The target was a DUF3224 domain-containing protein from Hyphomicrobiales. Its binding site spanned several strands and loops, where methionines and other nonpolar residues lay among many acidic side chains. The binder was a nanobody. All structures and binding effects described here were computed, and none was tested experimentally.

Target sequence: MTLYRYHLEFDGKVSPQDDMGEQMGIEAEAKVGPGFDAAIGAEGTTAKFACLVMNDMDGSFTLQGEVTLAGGTLAVSTYRPSSLEESPDTTIQHGTAECRIDSGTGSFSGASGIVTFNFTVDEDARFTDLQTGLIFIG

Starting nanobody: QVQLQESGGGLVQAGGSLRLSCAGSGRTDGIVVWAWFRQAPGKEREFVSSIIKYPRSTVYRDSVKGRFTIARDNAANAVYLQMNSLKPEDTAVYYCAALSLRDKYLYWGQGTQVTVSS

A model of the two together, with the target as the first chain:
């Protein structure tokens, strides 16, 4: 069993996909820092994250997404209740998500594990996320 | 609790303009979407426009794009719908709606009548 770990700071954009913003699309990128396995990426390479978020009226949401790393992709989806709320700075929403890894490609074929999000969305459509992943192969 | 009160409806000739207002009162600090809907007699209520806080964006029904403008006044806890180049097909009761994440509820106003005559 092989374990890959990453922590990446994603920055990108969020956009409404329907009339009331119940569906949101996110596309973001992170620059890989030093010290990660080549499957995560060499320093300075770009990791990508894209997802569709479905908001419920109760402040919860579900997320289906894809993380693209140097060695391949990870499909992820919310696995536990996720939260979103206004932050103390009312120009910013913040929240968390816990996703499972549903599948992977390339170096991540057969992957399982968890990806967690600690994120903000602001009025200018900026998405930022302190994302961590634990990726198990084998 | 949030209460919504529409105003500004009335009778106007085709090609004319009206400005609808919706004032929110109560615990409005959790509202993240303001919207306008309309309902003509014998028809289902339909979406007209929304203004979303995160991200700040506006959405319009295709048939009103370029004619209607939604705007929010945060200081007044209000949303407006500027309706220009009105057509008889715009005749309906117009409803304000507000989605509060704090209350986990979509609030509705009582509606204001807009009648466009030829």
């Amino acid at each position: 069993m092989t374990l890959y770990r990453y922590h990446l700071e994603f920055d990108g954009k969020v956009s409404p996909q329907d009339d009331m913003g119940e569906q949101m699309g996110i596309e973001a990128e992170a620059k890989v820092g030093p010290g990660f396995d080549a499957a995560i990426g060499a320093e300075g390479t770009t990791a990508k994250f894209a997802c569709l978020v479905m908001n419920d009226m109760d402040g919860s949401f579900t997320l289906q997404g894809e993380v693209t790393l140097a060695g391949g992709t990870l499909a992820v989806s919310t696995y536990r209740p996720s939260s979103l709320e206004e932050s103390p700075d009312t120009t910013i929403q913040h929240g968390t998500a816990e996703c499972r890894i549903d599948s992977g490609t390339g170096s991540f074929s057969g992957a399982s594990g968890i990806v967690t999000f600690n994120f903000t969305v602001d009025e200018d459509a900026r998405f930022t996320d302190l994302q961590t992943g634990l990726i198990f192969i084998g | 609790q949030v209460q919504l009160q529409e105003s500004g409806g009335g009778l106007v000739q085709a090609g004319g303009s009206l400005r609808l207002s919706c004032a929110g009162s109560g615990r409005t600090d959790g509202i993240v979407v303001w919207a306008w809907f309309r309902q003509a007699p014998g028809k289902e209520r339909e979406f007209v426009s929304s203004i979303i806080k995160y991200p700040r964006s506006t959405v319009y029904r295709d048939s009103v794009k370029g004619r209607f403008t939604i705007a929010r006044d945060n200081a007044a806890n209000a949303v407006y719908l500027q309706m220009n180049s009105l057509k008889p097909e715009d005749t309906a009761v117009y409803y304000c709606a507000a989605l509060s994440l704090r209350d986990k509820y979509l609030y509705w106003g009582q509606g204001t009548q807009v009648t466009v005559s030829s």

Residues are numbered sequentially along each chain, rather than by an antibody scheme. In the starting model, the nanobody's CDR2 ran from target Pro16 and Asp19 across to the segments Thr90 to Gln93 and Asp122 to Ala125. Val33 and Ala35 of CDR1 joined framework Phe37 around target Met20, while CDR3 lay against target Met57 and Asp58. Each variant was made from the best design so far, the incumbent, and compared with it.

The first variant carried L99F in CDR3, where the leucine had rested on target Met57. Predicted binding improved, and this became the incumbent. The phenylalanine met the same methionine, probably giving its flexible, sulfur-containing side chain a broader surface to lie against.

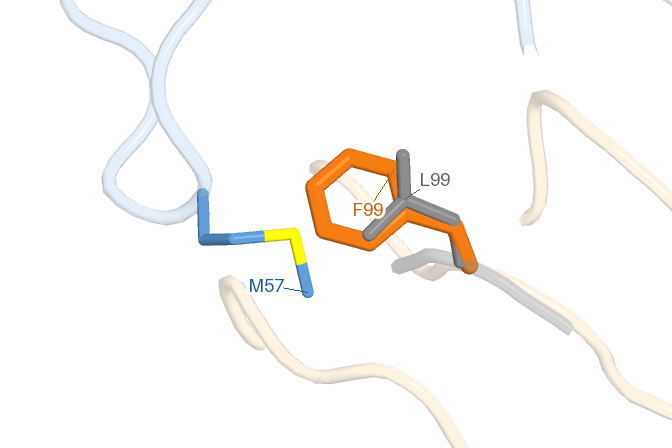
L99F beside target Met57, with the old side chain gray, the new one orange and the target blue. Dashes in these pictures mark polar contacts in a single prediction; the text counts only contacts that most of the models share.

Next came R56N in CDR2 with L101M in CDR3. Binder Arg56 had formed salt bridges with target Glu123 and Asp124, and binder Leu101 had leaned on target Glu85. Predicted binding was essentially unchanged, so the incumbent stayed. The asparagine lost both salt bridges but kept the packing and a backbone-to-backbone hydrogen bond with Glu123. The methionine still met Glu85, while binder Tyr54 slipped off target Asp122. The salt bridges may have been worth little, as often happens where water competes for the charges.

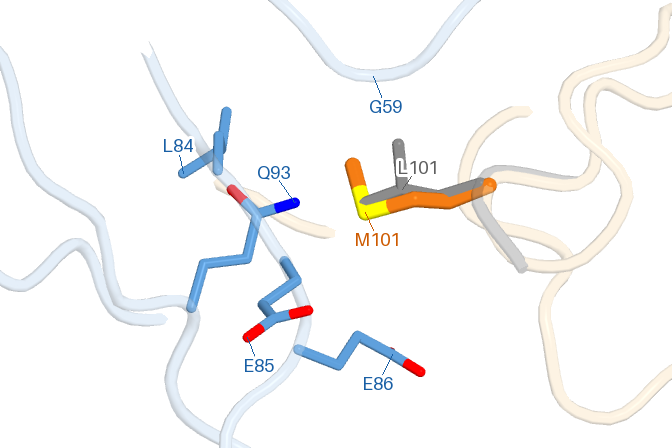
L101M among target Leu84, Glu85, Glu86 and Gln93.

S57Y replaced a CDR2 serine that had only grazed target Pro16. It improved predicted binding and was carried forward. The tyrosine lay against the proline, and since aromatic faces pair well with proline rings, fuller coverage of that surface was the likely source of the gain.

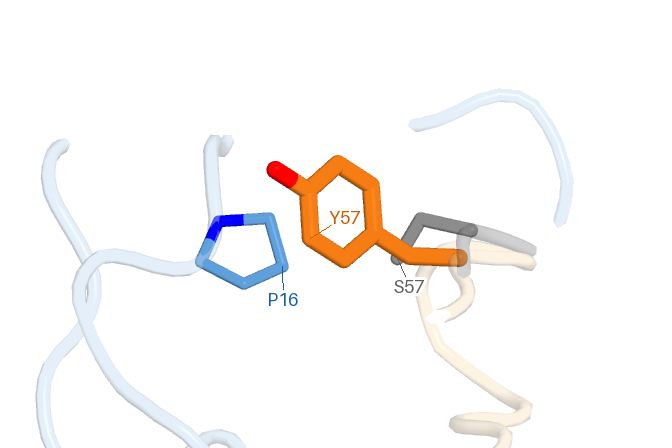
S57Y next to target Pro16.

K53R changed a CDR2 lysine that hydrogen-bonded to the backbone of target Thr90 and lay along target Glu123. There was no appreciable change in predicted binding, and the lysine was retained. Arginine preserved both contacts and added a salt bridge to Glu123, whose benefit was perhaps offset by the cost of stripping water from the charges.

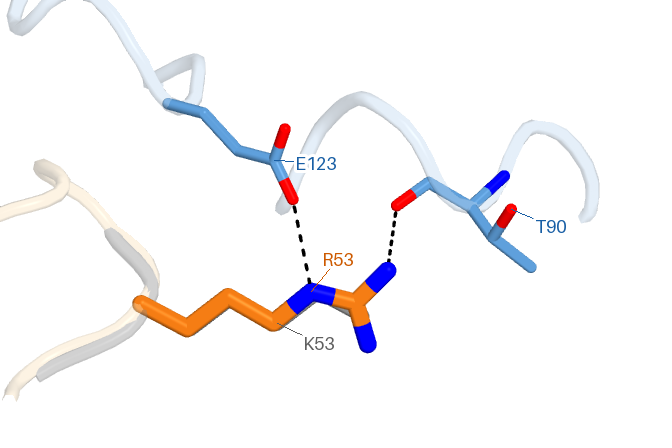
K53R with target Thr90 and Glu123.

Y57F removed the hydroxyl from the binder tyrosine covering target Pro16. Predicted binding held steady, and the incumbent kept its tyrosine. Phenylalanine also sat on the proline, suggesting that the ring was the useful part of this residue.

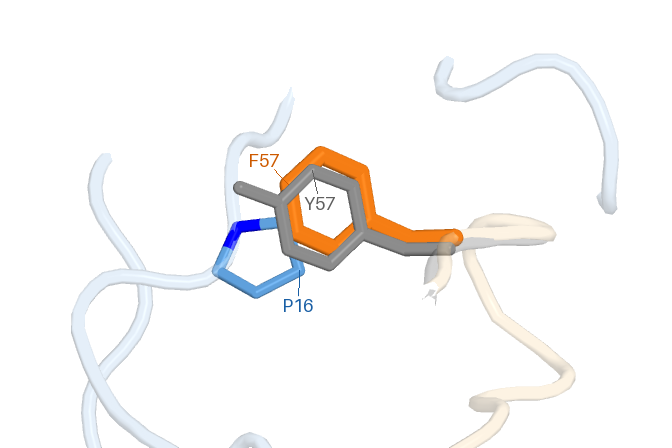
Y57F beside target Pro16.

R56N was then paired with L106Q in CDR3. The arginine had held target Glu123 through a salt bridge and a backbone hydrogen bond, and the leucine had contacted target Met57. The pair left predicted binding about the same and was not adopted. Asparagine kept the backbone bond and rested on Glu123, whereas glutamine only brushed target Met20 and Met57. Neither original side chain appeared indispensable.

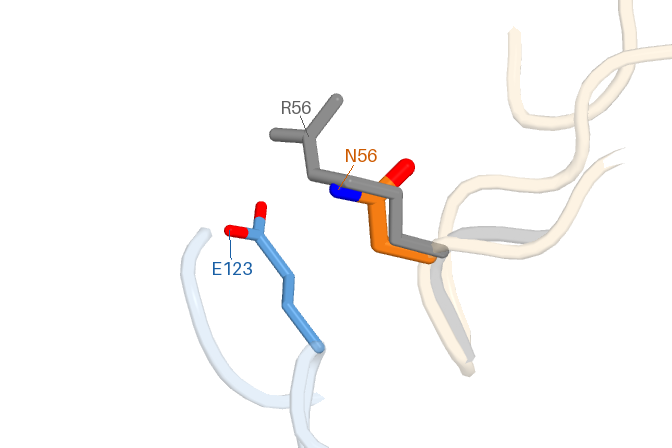
R56N alongside target Glu123.

Another variant combined V32A in CDR1 with S50Y in CDR2. The valine had scarcely reached target Gln93, while the serine had hydrogen-bonded to the backbone of target Asp19. Predicted binding was sharply reduced, and the variant was discarded. The model could not place this nanobody reliably, so there were no new contacts to interpret. Tyrosine may have been too bulky for a position so close to the target backbone, but its effect could not be separated from that of V32A.

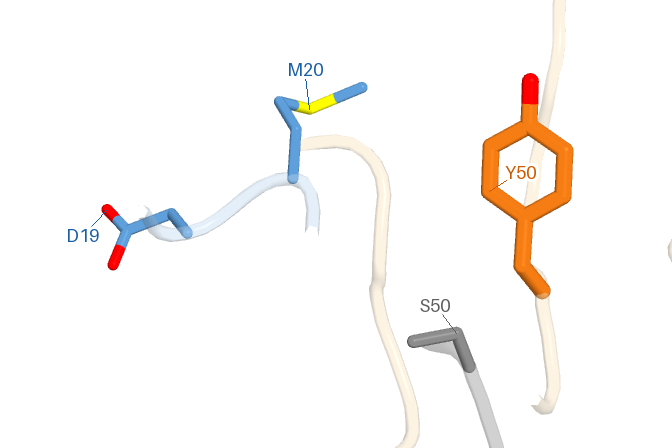
S50Y with target Asp19 and Met20.

Y54W enlarged a CDR2 tyrosine that sat among target Thr91, Ile92, Gln93, Asp122 and Glu123 and hydrogen-bonded to the Thr90 backbone. This single mutation greatly reduced predicted binding and was dropped. Tryptophan lost the hydrogen bond and the Thr91 contact, and neighboring binder Lys53 let go of both Thr90 and Glu123. The larger indole probably fitted poorly and disturbed the adjoining part of the loop.

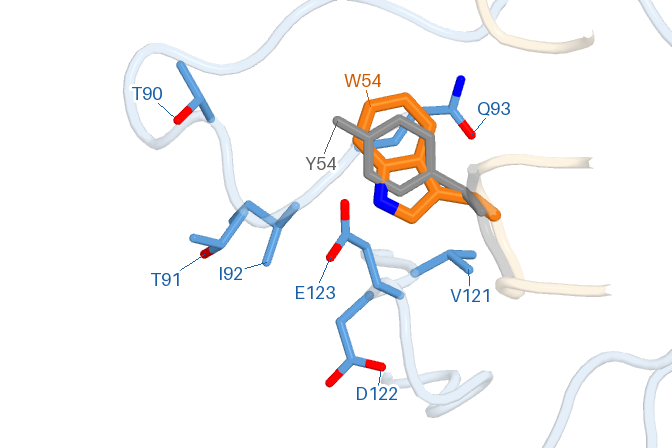
Y54W amid target Thr90 to Gln93 and Val121 to Glu123.

F99W and L106Y enlarged two CDR3 side chains, both of which had rested on target Met57. Predicted binding came out about level, leaving the incumbent in place. Both new rings retained Met57, and the tyrosine also reached target Met20 and hydrogen-bonded to target Glu22. The contacts did not explain why these additions brought no gain.

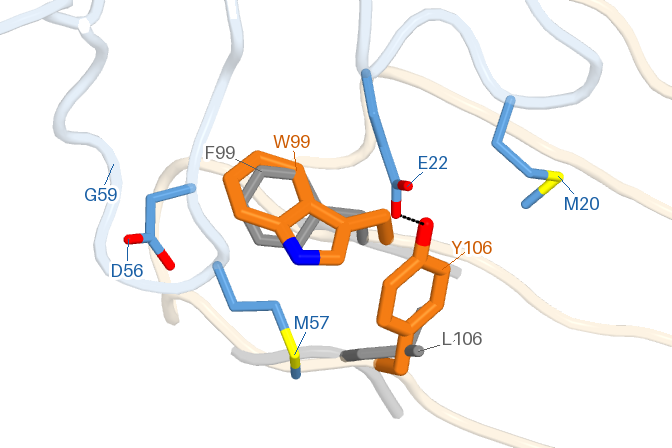
L106Y and F99W near target Met20, Glu22 and Met57.

Y105R put a positive charge in CDR3, at a tyrosine that made only glancing contact with target Met57. With predicted binding effectively unchanged, it was not kept. The arginine was just as marginal a neighbor of Met57 and apparently found no acidic partner.

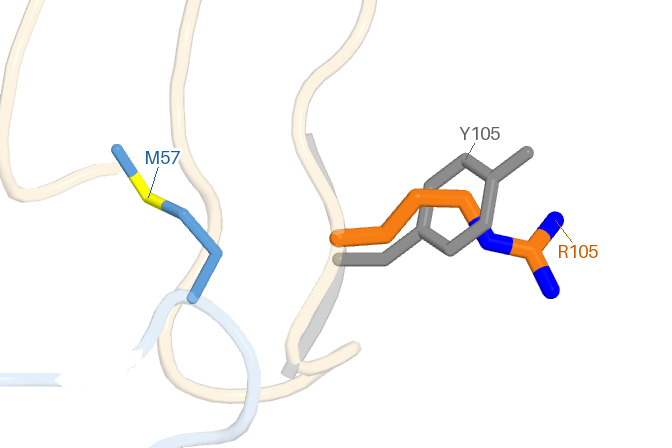
Y105R near target Met57.

I52M and Y54F were introduced together in CDR2. The isoleucine had lain on target Pro16 and Met20, and the tyrosine still sat between the target's Thr91 and Asp122 segments, bonded to the Thr90 backbone. Predicted binding improved, making this the new incumbent. Methionine kept both partners and extended to target Gly21. Phenylalanine gave up the hydrogen bond but retained the ring's packing and added target Val121, although binder Pro55 lost touch with target Met24. Better nonpolar fit at either mutated position could have accounted for the gain, and neither mutation was tested alone.

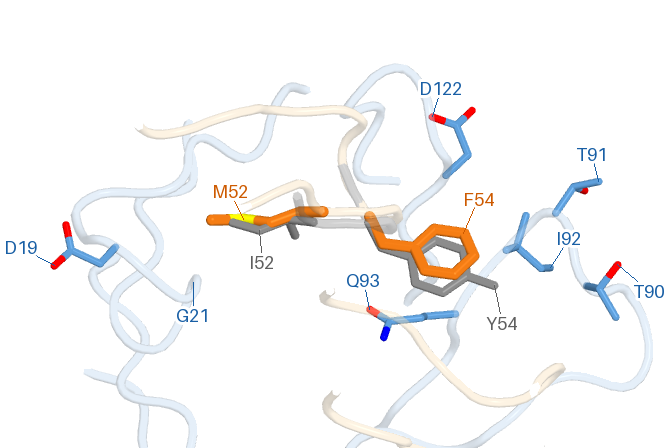
Y54F and I52M with target Asp19, Gly21, Thr90 to Gln93 and Asp122.

K53N and L101H followed. The lysine had engaged the backbone of target Thr90 as well as Glu123, and the leucine in this incumbent touched target Leu84, Glu85 and Gln93. The result was reduced predicted binding, and the incumbent stood. The nanobody shifted on its target, with the asparagine hydrogen-bonding to target Glu86 and, through its backbone, to Gln93. The histidine moved onto target Asp56 and Asp58, hydrogen-bonding to the latter. CDR1 picked up target Met57, but binder Phe37 and Met52 both left target Met20, and Met52 also left Pro16. The new contacts seemingly did not repay the lost packing.

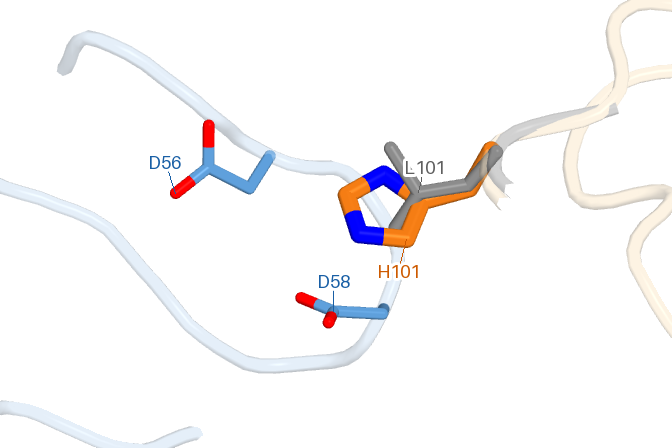
L101H by target Asp56 and Asp58, with the old binder superimposed on the new pose.

F54L with Y57R exchanged two CDR2 rings, the first lodged between the target's Thr91 and Val121 segments and the second on target Pro16. Predicted binding fell steeply, and neither mutation was retained. Leucine no longer reached Val121, while arginine still lay on Pro16. Binder Lys53 lost target Glu123, and binder Leu101 gained target Glu86. Losing flat aromatic surface was a plausible cause, though either position could have been responsible.

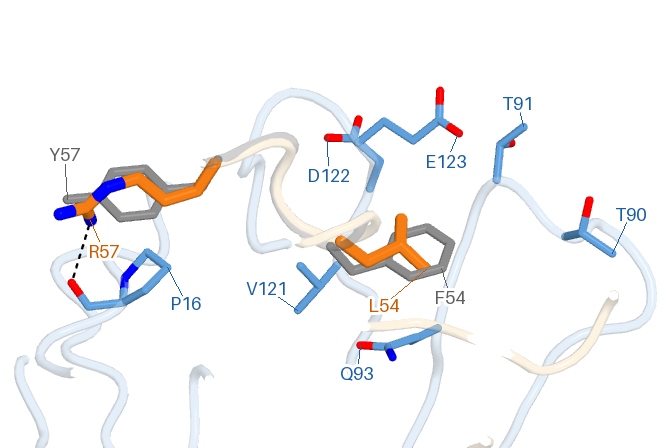
F54L and Y57R with target Pro16, Thr91, Gln93 and Val121 to Glu123.

Y105F took the hydroxyl off the CDR3 tyrosine at the fringe of target Met57. It made no real difference to predicted binding, and the tyrosine stayed. Phenylalanine likewise only skimmed the methionine, so the hydroxyl had probably contributed little.

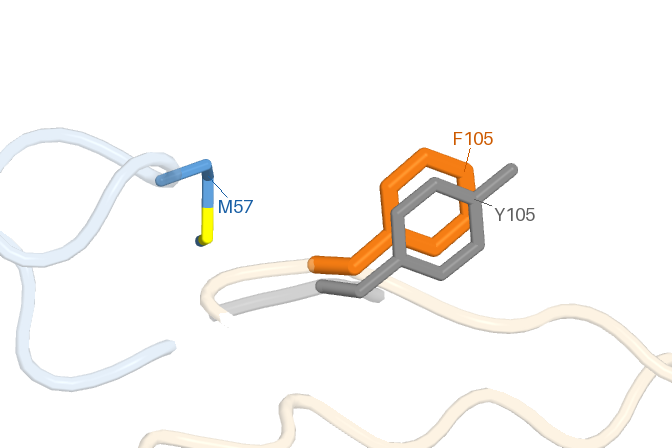
Y105F close to target Met57.

Y105E placed a negative charge at that same binder position, where tyrosine hardly met target Met57. Again predicted binding was about unchanged, and the incumbent remained. Glutamate made equally faint contact. Tolerance of a ring and of either charge suggested that this side chain lay outside the working interface.

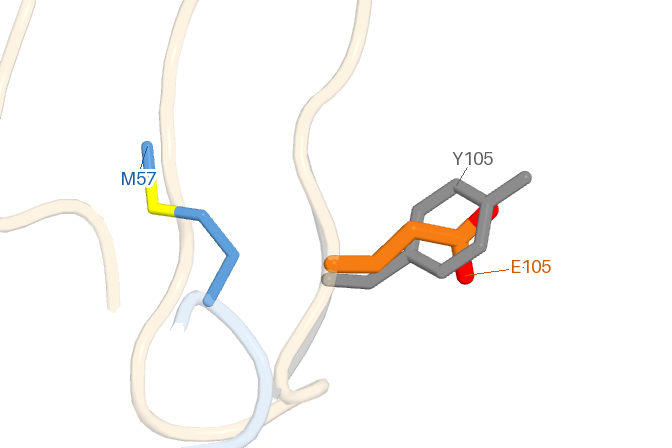
Y105E in the vicinity of target Met57.

V33Y in CDR1 was combined with L101Q in CDR3. The valine had sat against target Met20, and the leucine against target Leu84, Glu85 and Gln93. A large reduction in predicted binding ruled the pair out. Glutamine lost Leu84 but hydrogen-bonded to Gln93 and the Glu85 backbone. The tyrosine made almost no contact with Met20, and binder Ala35, Phe37 and Met52 all came away from it too. The bulky ring may have pried this hydrophobic cluster open, although a cost from L101Q could not be excluded.

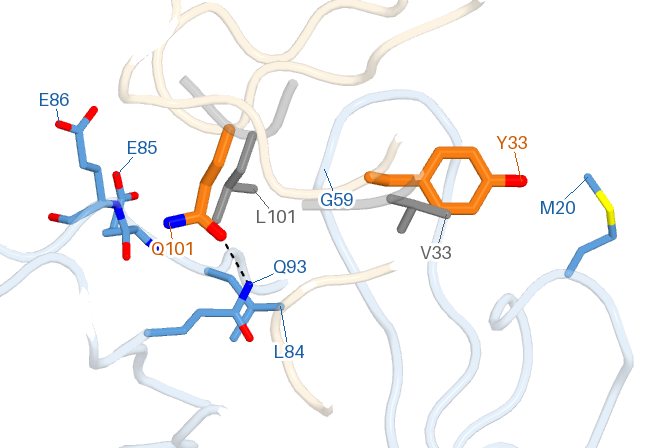
L101Q and V33Y with target Met20, Leu84, Glu85 and Gln93.

F54H was tried with R56N. The phenylalanine had contacted target Thr91 to Gln93 and Val121 to Glu123, and the arginine had formed salt bridges with target Glu123 and Asp124. Predicted binding was strongly reduced, and the incumbent held. Histidine hydrogen-bonded to Gln93 and the Thr90 backbone, but its packing shrank to Ile92 and Gln93. Asparagine kept the backbone bond to Glu123 without the salt bridges, and contacts around target Glu86 rearranged. Because R56N had been tolerated in earlier pairs, the smaller, more polar ring was the likelier cause, though it was not tested alone.

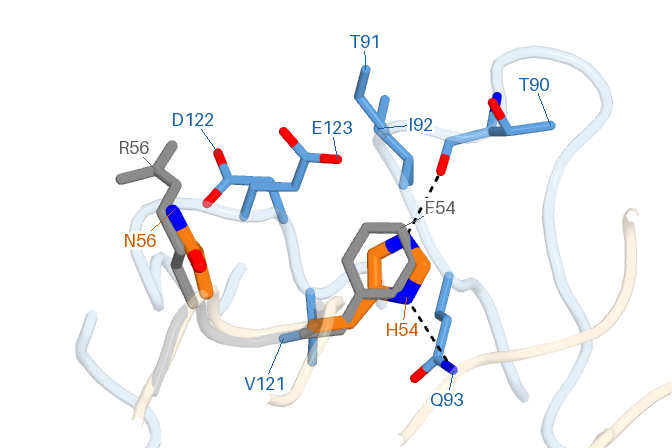
F54H and R56N among target Thr90 to Gln93 and Val121 to Glu123.

The best design overall was therefore the incumbent carrying I52M, Y54F, S57Y and L99F. Its predicted binding was greatly improved over the start, and its interface was modeled with confidence.

Final nanobody: QVQLQESGGGLVQAGGSLRLSCAGSGRTDGIVVWAWFRQAPGKEREFVSSIMKFPRYTVYRDSVKGRFTIARDNAANAVYLQMNSLKPEDTAVYYCAAFSLRDKYLYWGQGTQVTVSS

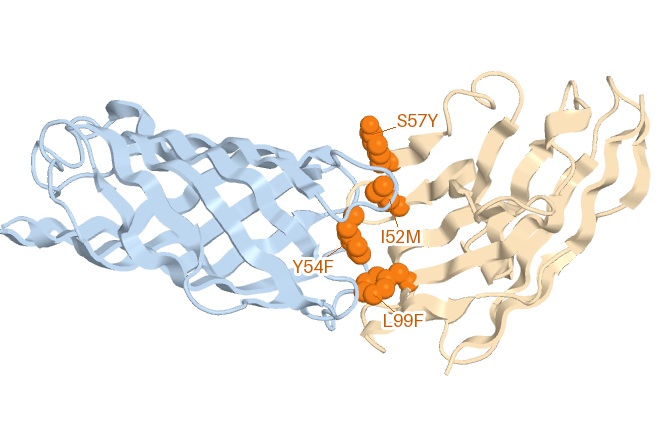
The whole final complex, with the target pale blue, the binder pale orange and side chains that differ from the start as orange spheres.

The predictions favored a binder that fitted closely over the nonpolar patches of this acidic site, with CDR2 carrying much of the interface. Binder position 54 did best with a six-membered aromatic ring, phenylalanine or tyrosine. Tryptophan was strongly disfavored there, as were the pairs containing leucine or histidine. Aromatic side chains were also favored at binder position 57, over target Pro16, and at position 99, against target Met57. Around target Met20, the preferred arrangement kept binder Val33 and Ala35 small alongside Phe37 and Met52, with Ser50 bonded to the backbone of target Asp19. Binder position 53 accepted either lysine or arginine to reach the target's Thr90 backbone, and position 101 accepted leucine or methionine, while the side chains at 56, 105 and 106 were more forgiving.

Extra salt bridges and hydrogen bonds did not reliably improve predicted binding. On the less certain evidence of paired mutations, the predictions favored avoiding bulky rings at binder positions 33 and 50, polar replacements at 54 and 101, and changes that pulled the binder's hydrophobic cluster away from target Met20.